Client: The target is Retrovirus-related Pol polyprotein from transposon TNT 1-94-like beta-barrel domain-containing protein.

Target sequence: MSDITSWVMDTGCGSHICTSMQNLHECRQLTEGEIQLKVGNGALVYALAVGTYSLSLPSGLILHLNNCLFVPSMSRNIISVSCLDKAEFSFIVKDKTLSVFRNDIFYASAKMTNGLYVLDMDTTIYNVDVKRNKPNSLNLAY

Starting nanobody: QVQLVESGGGLVQAGGSLRLSCAASGSISSNSVMGWYRQAPGKQRELVAAIRGSTPVFYADSVKGRFTLSRDNAKNTVYLQMNSLKPEDTAVYYCNVLIRNQYWGQGTQVTVSS

Computed backbone of the complex, before any changes:
């Protein structure tokens, strides 16, 4: 099931990718063909812009995805695990759930759905995990 | 600062056509990415079509072959020609431009009756 607002945690992509420019900020327009992506069927798709995507999480935290590529032809939004790893996030994968932490603060979890870890955006699921998070009014770029 | 004004929405019977316009005021590069989004009641806002310069670069699968996006750079205006309209196309249509930040219009209602 494709959901153009869903986010997939992906270890095989070196860039964050969004399919909508709605929350994309500080943008630079990309020239035609400047950045090309090869998708699973071998086709090339092109990024139209690059910027910082602000993603509001059910935990109450905001995840700023730096250098996020706007690729409207993608079927899903992608969070690059390697990009978050470089920003000192850590991950626990257990029981078909991928959980995301930074400095021991829980940010989000993603459940396996049809072989993909799809980020959970339901606030009722995250309420127990939010008790681990300190109140945070500061938005941080990652 | 950029302001966007949508027009051209309305009520139309299934199979009919509408042409939406989005006039932009302010400083906009001819290479800016502009797009149309739509939001039906109870659904999330979805990107319908996008154009860079005068070249359309995206159409949603649900509208391919029926909708055509064009741009008149002299008037800073984008047009969405919507043909063969279906009740499923009923939504508020929003114009958007991406420069350094995003700018949105207030939306125009499109209602397609059976």
């Amino acid at each position: 099931m494709s959901d153009i607002t869903s986010w997939v945690m992906d270890t095989g992509c070196g860039s964050h990718i969004c399919t909508s420019m709605q929350n994309l900020h500080e943008c630079r327009q990309l020239t035609e063909g400047e950045i090309q992506l090869k998708v699973g069927n071998g086709a090339l798709v092109y990024a139209l812009a690059v910027g910082t995507y602000s993603l509001s999480l059910p935990s109450g935290l905001i995840l700023h995805l730096n250098n996020c590529l706007f690729v409207p032809s993608m079927s899903r939004n992608i969070i690059s695990v390697s990009c978050l790893d470089k920003a000192e996030f850590s991950f626990i994968v257990k029981d078909k759930t991928l959980s995301v932490f930074r400095n021991d603060i829980f940010y989000a979890s993603a459940k396996m759905t049809n072989g993909l870890y799809v980020l959970d955006m339901d606030t009722t699921i995250y309420n127990v995990d939010v008790k681990r998070n300190k109140p945070n009014s500061l938005n941080l770029a990652y | 600062q950029v302001q966007l004004v949508e027009s051209g929405g309305g009520l139309v019977q299934a199979g009919g056509s509408l042409r939406l316009s989005c006039a932009a005021s302010g400083s906009i590069s001819s290479n800016s990415v502009m797009g149309w989004y739509r939001q039906a009641p109870g659904k999330q806002r979805e990107l319908v079509a996008a154009i860079r310069g005068s070249t359309p670069v995206f159409y949603a699968d649900s509208v391919k072959g029926r909708f055509t996006l064009s741009r008149d750079n002299a008037k800073n205006t984008v047009y969405l020609q919507m043909n063969s309209l279906k009740p499923e196309d009923t939504a508020v249509y929003y114009c958007n431009v991406l420069i350094r930040n995003q700018y949105w219009g207030q939306g125009t209602q499109v209602t397609v009756s059976s």

Consultant: All structures and binding outcomes here are computed, not measured.

Client: Numbering each chain sequentially, what do p.Val57Ile and p.Phe58Lys do in the binder's CDR2?

Consultant: The starting design has no reliable placement, so its contacts are unknown. The model rates this variant less likely to bind. It has no dependable pose either, leaving the loss unexplained.

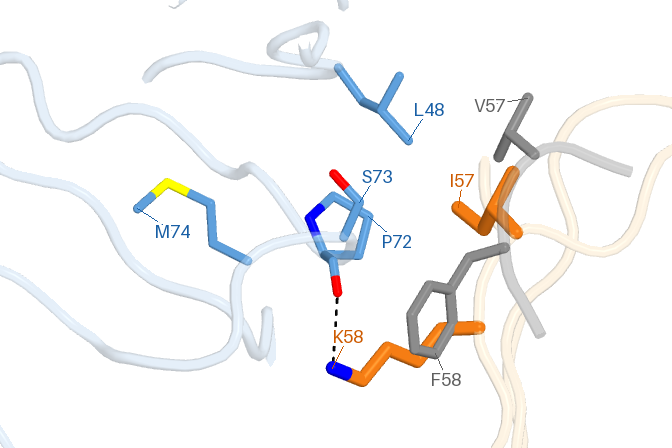
Substitutions p.Phe58Lys and p.Val57Ile (old side chains gray, new orange) with target Leu48, Pro72 and Ser73 (blue). Each close-up shows one of several predicted models, with close polar atoms joined by dashes; the text counts only contacts that most of the models share.

Client: What about p.Ser32Phe in CDR1 with p.Arg52Lys in CDR2?

Consultant: Again, the original contacts are unknown. Predicted binding is about as likely as before, and placement stays uncertain. The start remains the running best.

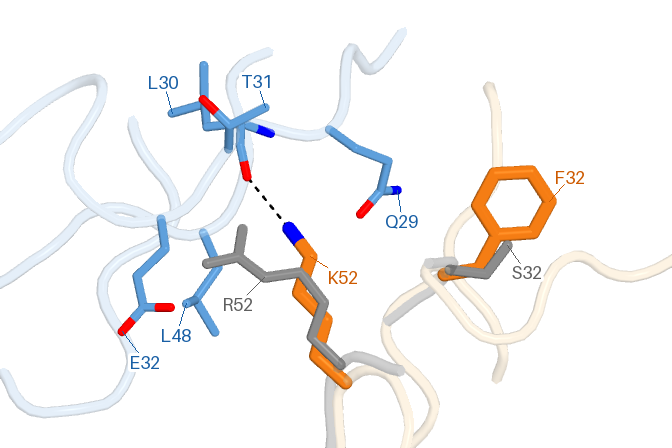
Substitutions p.Arg52Lys and p.Ser32Phe with target Gln29, Leu30 and Glu32.

Client: And p.Thr55Arg in CDR2 with p.Ile99Ala in CDR3?

Consultant: Neither old residue has assignable contacts. The variant is more likely to bind, by the model, and becomes the running best. A definite pose emerges: binder Arg55 forms a salt bridge with target Glu32, while binder Ala99 grazes target Cys27. Charge pairing, reduced crowding or both may help.

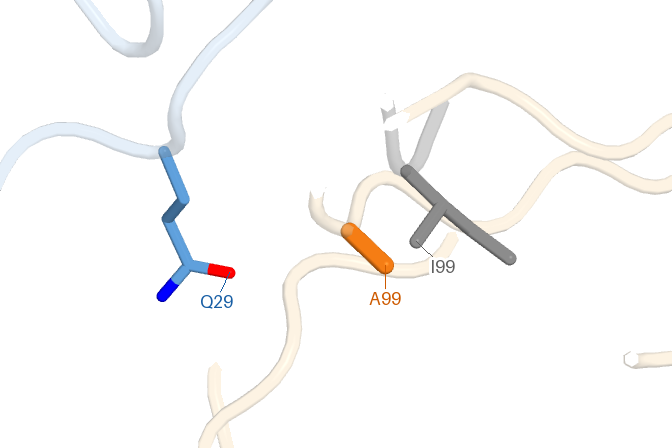
Substitution p.Ile99Ala with target Gln29.

Client: From there, how do p.Asn31Tyr and p.Leu98Arg fare?

Consultant: Binder Asn31 makes a backbone hydrogen bond to target Gln29, and CDR3's Leu98 rests against target Met21, Cys27, Gln29 and Ala49. Modelled binding becomes far less likely. The pose is now unresolved, possibly because a largely nonpolar patch accommodates arginine poorly.

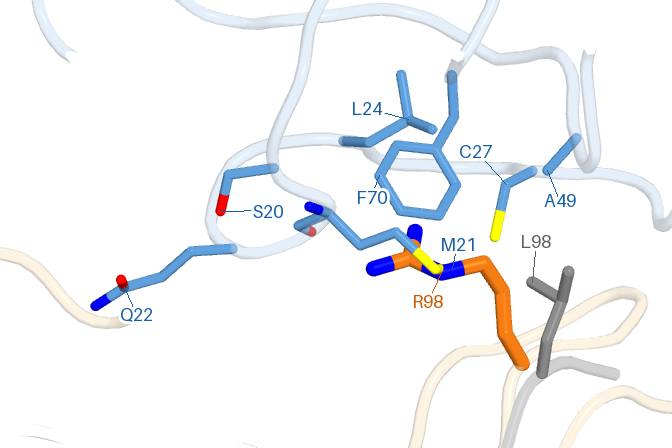
Substitution p.Leu98Arg, overlaid on the earlier pose, with target Met21, Cys27 and Ala49.

Client: What follows from p.Ser32Ala, p.Phe58Ile and p.Ala99Ile?

Consultant: Binder Ser32 and Ala99 brush target Gln29 and Cys27 respectively, and binder Phe58 lies against target Pro72. The model finds this combination much less likely to bind and cannot place it reliably. Losing an aromatic ring against proline may matter, as may restoring bulk at position 99.

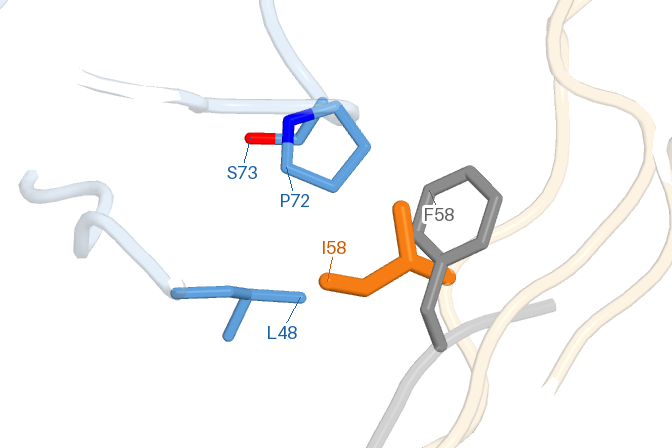
Substitution p.Phe58Ile with target Leu48, Pro72 and Ser73.

Client: How about p.Leu98Asn with p.Gln102Phe?

Consultant: Both old CDR3 residues touch target Met21 and Cys27, and binder Gln102 also hydrogen-bonds to the target backbone at Met21 and Leu24. Binding is predicted to be far less likely, with no clear pose. Phenylalanine's side chain cannot make those bonds, and asparagine offers less nonpolar surface, so either could be responsible.

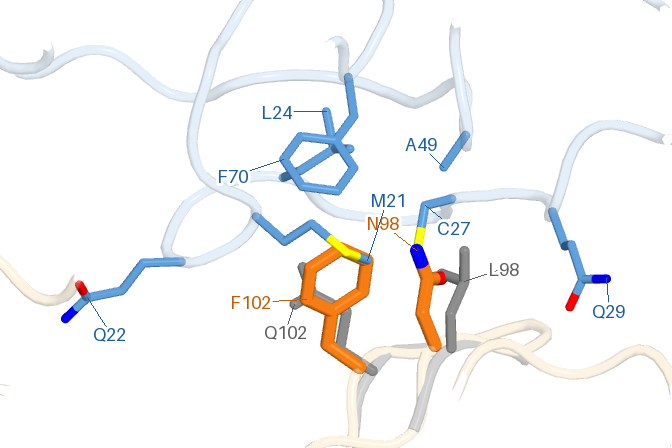
Substitutions p.Leu98Asn and p.Gln102Phe, overlaid on the earlier pose, with target Met21, Leu24 and Cys27.

Client: Suppose the step is p.Leu98Trp with p.Ala99Gly?

Consultant: Binder Leu98 sits on the patch around target Met21, with binder Ala99 just reaching target Cys27. The computed likelihood of binding drops sharply, and placement becomes uncertain. Tryptophan may be too bulky, or glycine may loosen the loop.

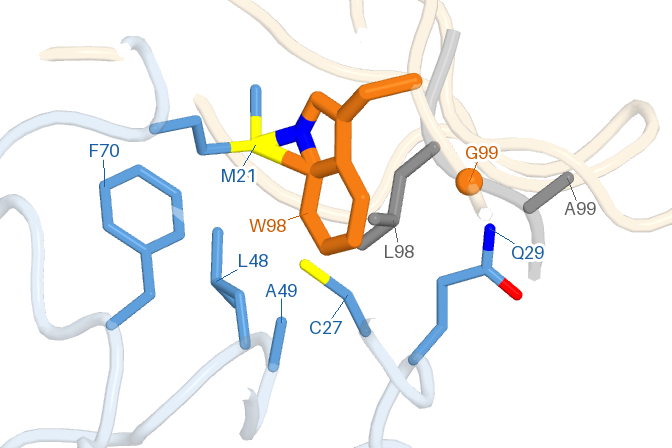
Substitutions p.Leu98Trp and p.Ala99Gly with target Met21, Cys27 and Gln29.

Client: And p.Arg52Lys, p.Ala99Leu and p.Gln102Lys?

Consultant: Binder Arg52 hydrogen-bonds to the target backbone at Leu30, as binder Gln102 does at Met21 and Leu24; binder Ala99 skims target Cys27. By the model, this variant is much less likely to bind. No pose stands out. Lysine may reproduce those bonds poorly, and leucine may crowd position 99.

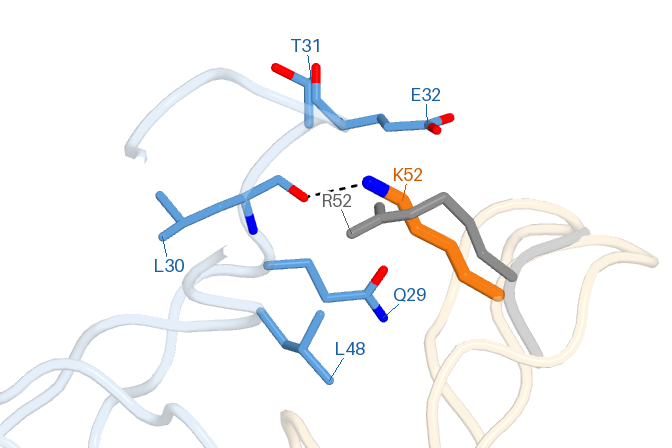
Substitution p.Arg52Lys with target Leu30, Glu32 and Leu48.

Client: What do p.Asn31His and p.Met34Val do in CDR1?

Consultant: Binder Asn31 bonds through its backbone to target Gln29, while binder Met34 has no lasting target contact. The pair makes predicted binding far more likely and is carried forward. Binder His31 keeps the bond, and Val34 still lacks a steady contact. Elsewhere, framework Tyr37 and Trp104 now meet target Ser20 and Met21 respectively, suggesting an indirect effect on how the nanobody sits.

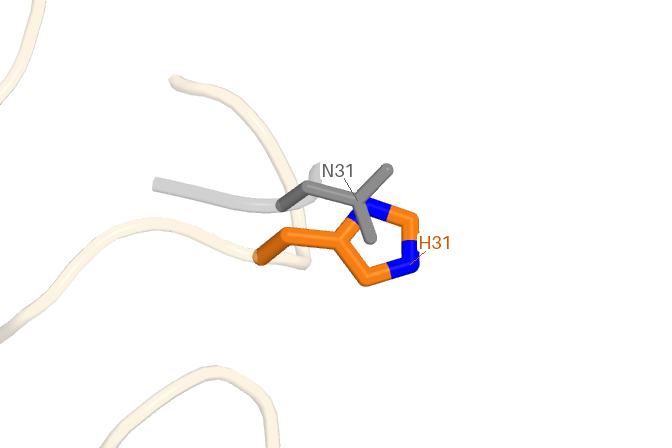
Substitution p.Asn31His, with no target residue near enough to draw.

Client: What happens with p.Val57Ala, p.Phe58Gln and p.Leu98Thr?

Consultant: The old valine grazes target Leu48, the phenylalanine covers target Pro72 and Ser73, and the leucine touches target Met21 and Gln29. Binding comes out far less likely in the model. In a different pose, binder Gln58 hydrogen-bonds to target Thr19, Ser20 and Met21, binder Thr98 meets target Tyr46, and binder Ala57 has no stable partner. The new bonds apparently cannot replace the original hydrophobic packing.

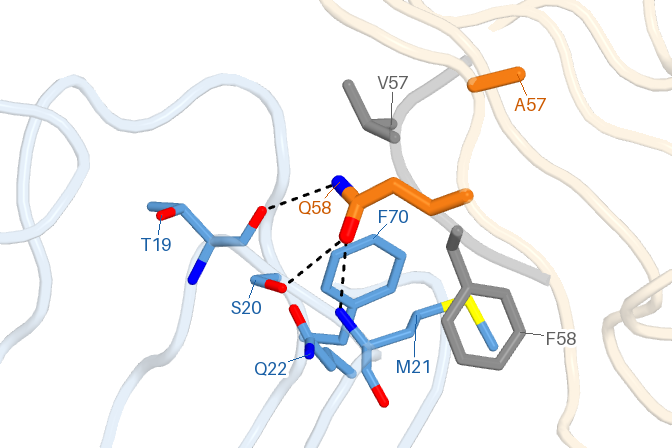
Substitutions p.Phe58Gln and p.Val57Ala, with the old binder overlaid on the new pose, beside target Thr19, Ser20 and Met21.

Client: How do p.Ser32Leu, p.Leu98Phe and p.Gln102Arg compare?

Consultant: Binder Ser32 lightly touches target Gln29, binder Leu98 contacts target Met21 and Gln29, and binder Gln102 bonds to the target backbone. This design is computed to be much less likely to bind than the running best. It lacks a trustworthy pose; all three side chains grow, so crowding is plausible.

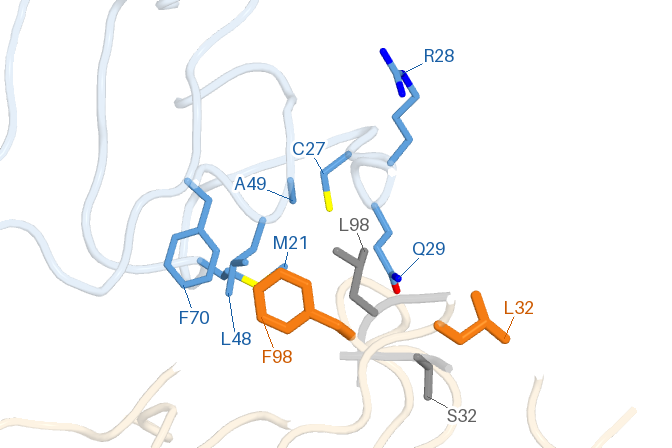
Substitutions p.Leu98Phe and p.Ser32Leu with target Met21, Cys27 and Gln29.

Client: And p.Leu98Glu with p.Gln102Ser?

Consultant: Both old residues lean on target Met21, the glutamine adding its bonds to the target backbone. The predicted chance of binding falls steeply. The nanobody repositions, with its Glu98 only brushing target Ser20 and Gln22 and its Ser102 making no consistent contact. Charge probably suits the original patch poorly, and serine may be too short.

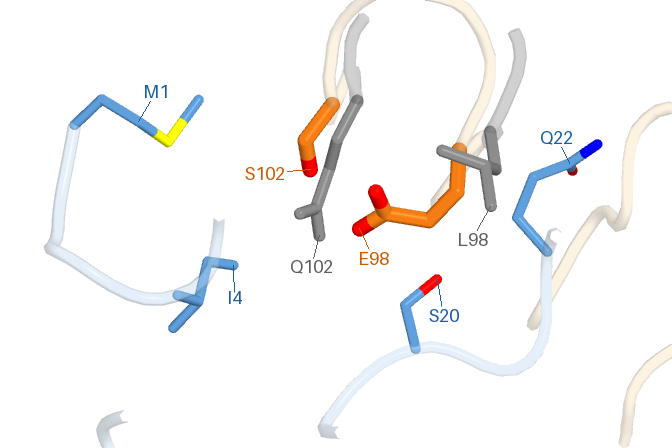
Substitutions p.Leu98Glu and p.Gln102Ser, with the old binder overlaid on the new pose, beside target Ser20 and Gln22.

Client: What about p.Arg52Ala, p.Arg55Phe and p.Asn96Gln?

Consultant: Binder Arg52 bonds to target Leu30's backbone and touches target Glu32, the salt-bridge partner of binder Arg55. CDR3's Asn96 just reaches target Met21. The model judges the variant more likely to bind, making it the running best.

Binder Phe55 now nestles among target Leu30, Thr31, Glu32, Tyr46 and Leu48. Binder Ala52 meets target Leu48, and binder Gln96 rests on target Met21. Binder Ser54 gains a hydrogen bond to target Glu32, and binder Val33 reaches target Leu48 and Phe70, although binder His31 and Val33 lose backbone bonds to target Gln29. Broader nonpolar packing may outweigh the lost polar interactions.

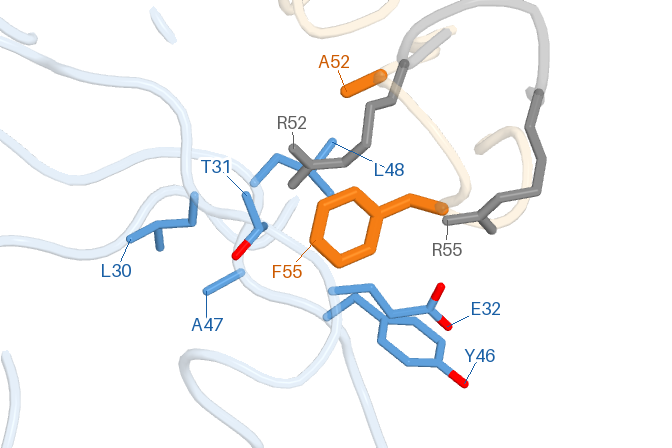
Substitutions p.Arg55Phe and p.Arg52Ala, with the old binder overlaid on the new pose, beside target Glu32, Tyr46 and Leu48.

Client: How do p.Pro56Leu, p.Phe58Tyr and p.Gln96Asn fare?

Consultant: The CDR2 proline contacts target Tyr46, the phenylalanine target Pro72 and Ser73, and the glutamine target Met21. Replacing them leaves modelled binding far less likely, without a settled pose. Lost proline rigidity, an awkward hydroxyl or shorter reach could each contribute.

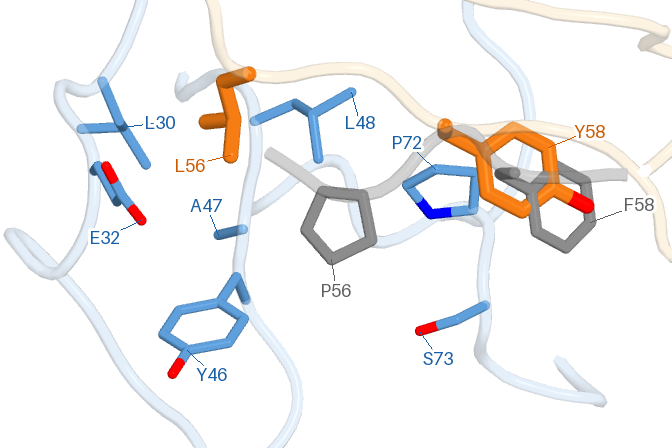
Substitutions p.Phe58Tyr and p.Pro56Leu with target Tyr46, Pro72 and Ser73.

Client: And p.Ala50Ser with p.Leu98Tyr?

Consultant: CDR2's Ala50 grazes target Leu48. Binder Leu98 touches target Met21, Cys27, Arg28 and Gln29, with a backbone bond to the last. The variant is far less likely to bind, by the model, and is dropped. Binder Tyr98 keeps those neighbours and bonds to target Cys27's backbone, while binder Ser50 skims target Leu48 and Phe70. Binder His31 and Val33 gain contacts, but Val33, Phe55 and Pro56 lose others. These mixed changes do not clearly explain so large a loss.

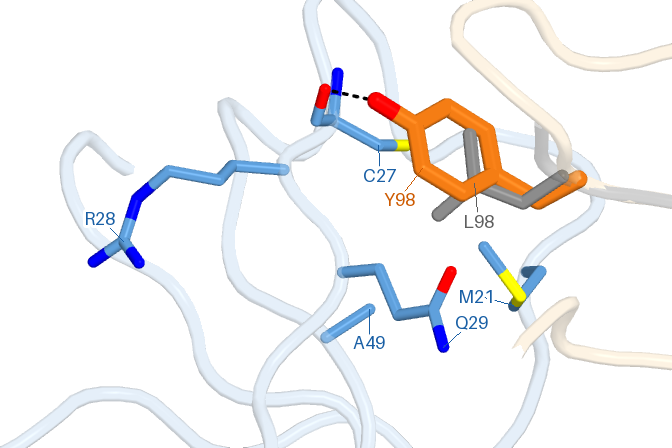
Substitution p.Leu98Tyr with target Met21, Cys27, Arg28 and Gln29.

Client: Which design is best overall?

Consultant: The one carrying p.Asn31His, p.Met34Val, p.Arg52Ala, p.Thr55Phe, p.Asn96Gln and p.Ile99Ala. It has a confidently modelled interface and is predicted to be far more likely to bind than the start.

Its sequence: QVQLVESGGGLVQAGGSLRLSCAASGSISSHSVVGWYRQAPGKQRELVAAIAGSFPVFYADSVKGRFTLSRDNAKNTVYLQMNSLKPEDTAVYYCQVLARNQYWGQGTQVTVSS

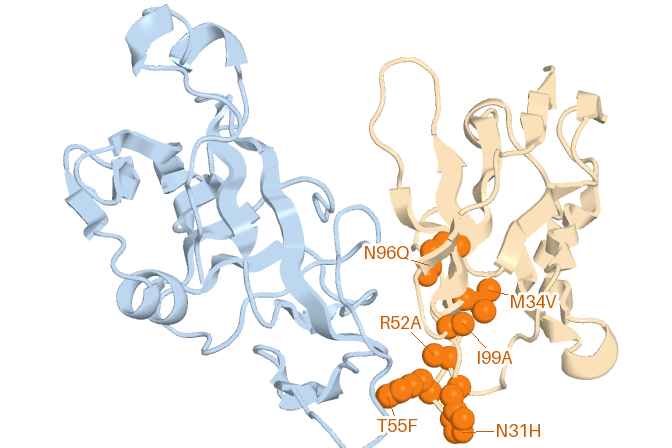
The final complex, target pale blue and binder pale orange, with side chains that differ from the start as orange spheres.

Client: What does this target want from a binder?

Consultant: The predictions favor hydrophobic packing supported by hydrogen bonds, though substitutions always come in groups, so individual preferences are inferred. Around target Met21, they favor a medium-sized aliphatic residue at binder position 98 and an amide at 102 that reaches the target backbone, supported by binder Gln96, Tyr37 and Trp104. Small alanine suits binder position 99.

In CDR2, they favor aromatic Phe55 against target Tyr46 and Leu48, flanked by binder Ala52 and Pro56, with binder Ser54 bonding to target Glu32 and binder Phe58 covering target Pro72. CDR1's His31 and Val34 are favored together, probably indirectly.

They disfavor replacing binder Leu98, Gln102 or Phe58: every step that does so, whether with charged, polar or other hydrophobic side chains, makes predicted binding less likely.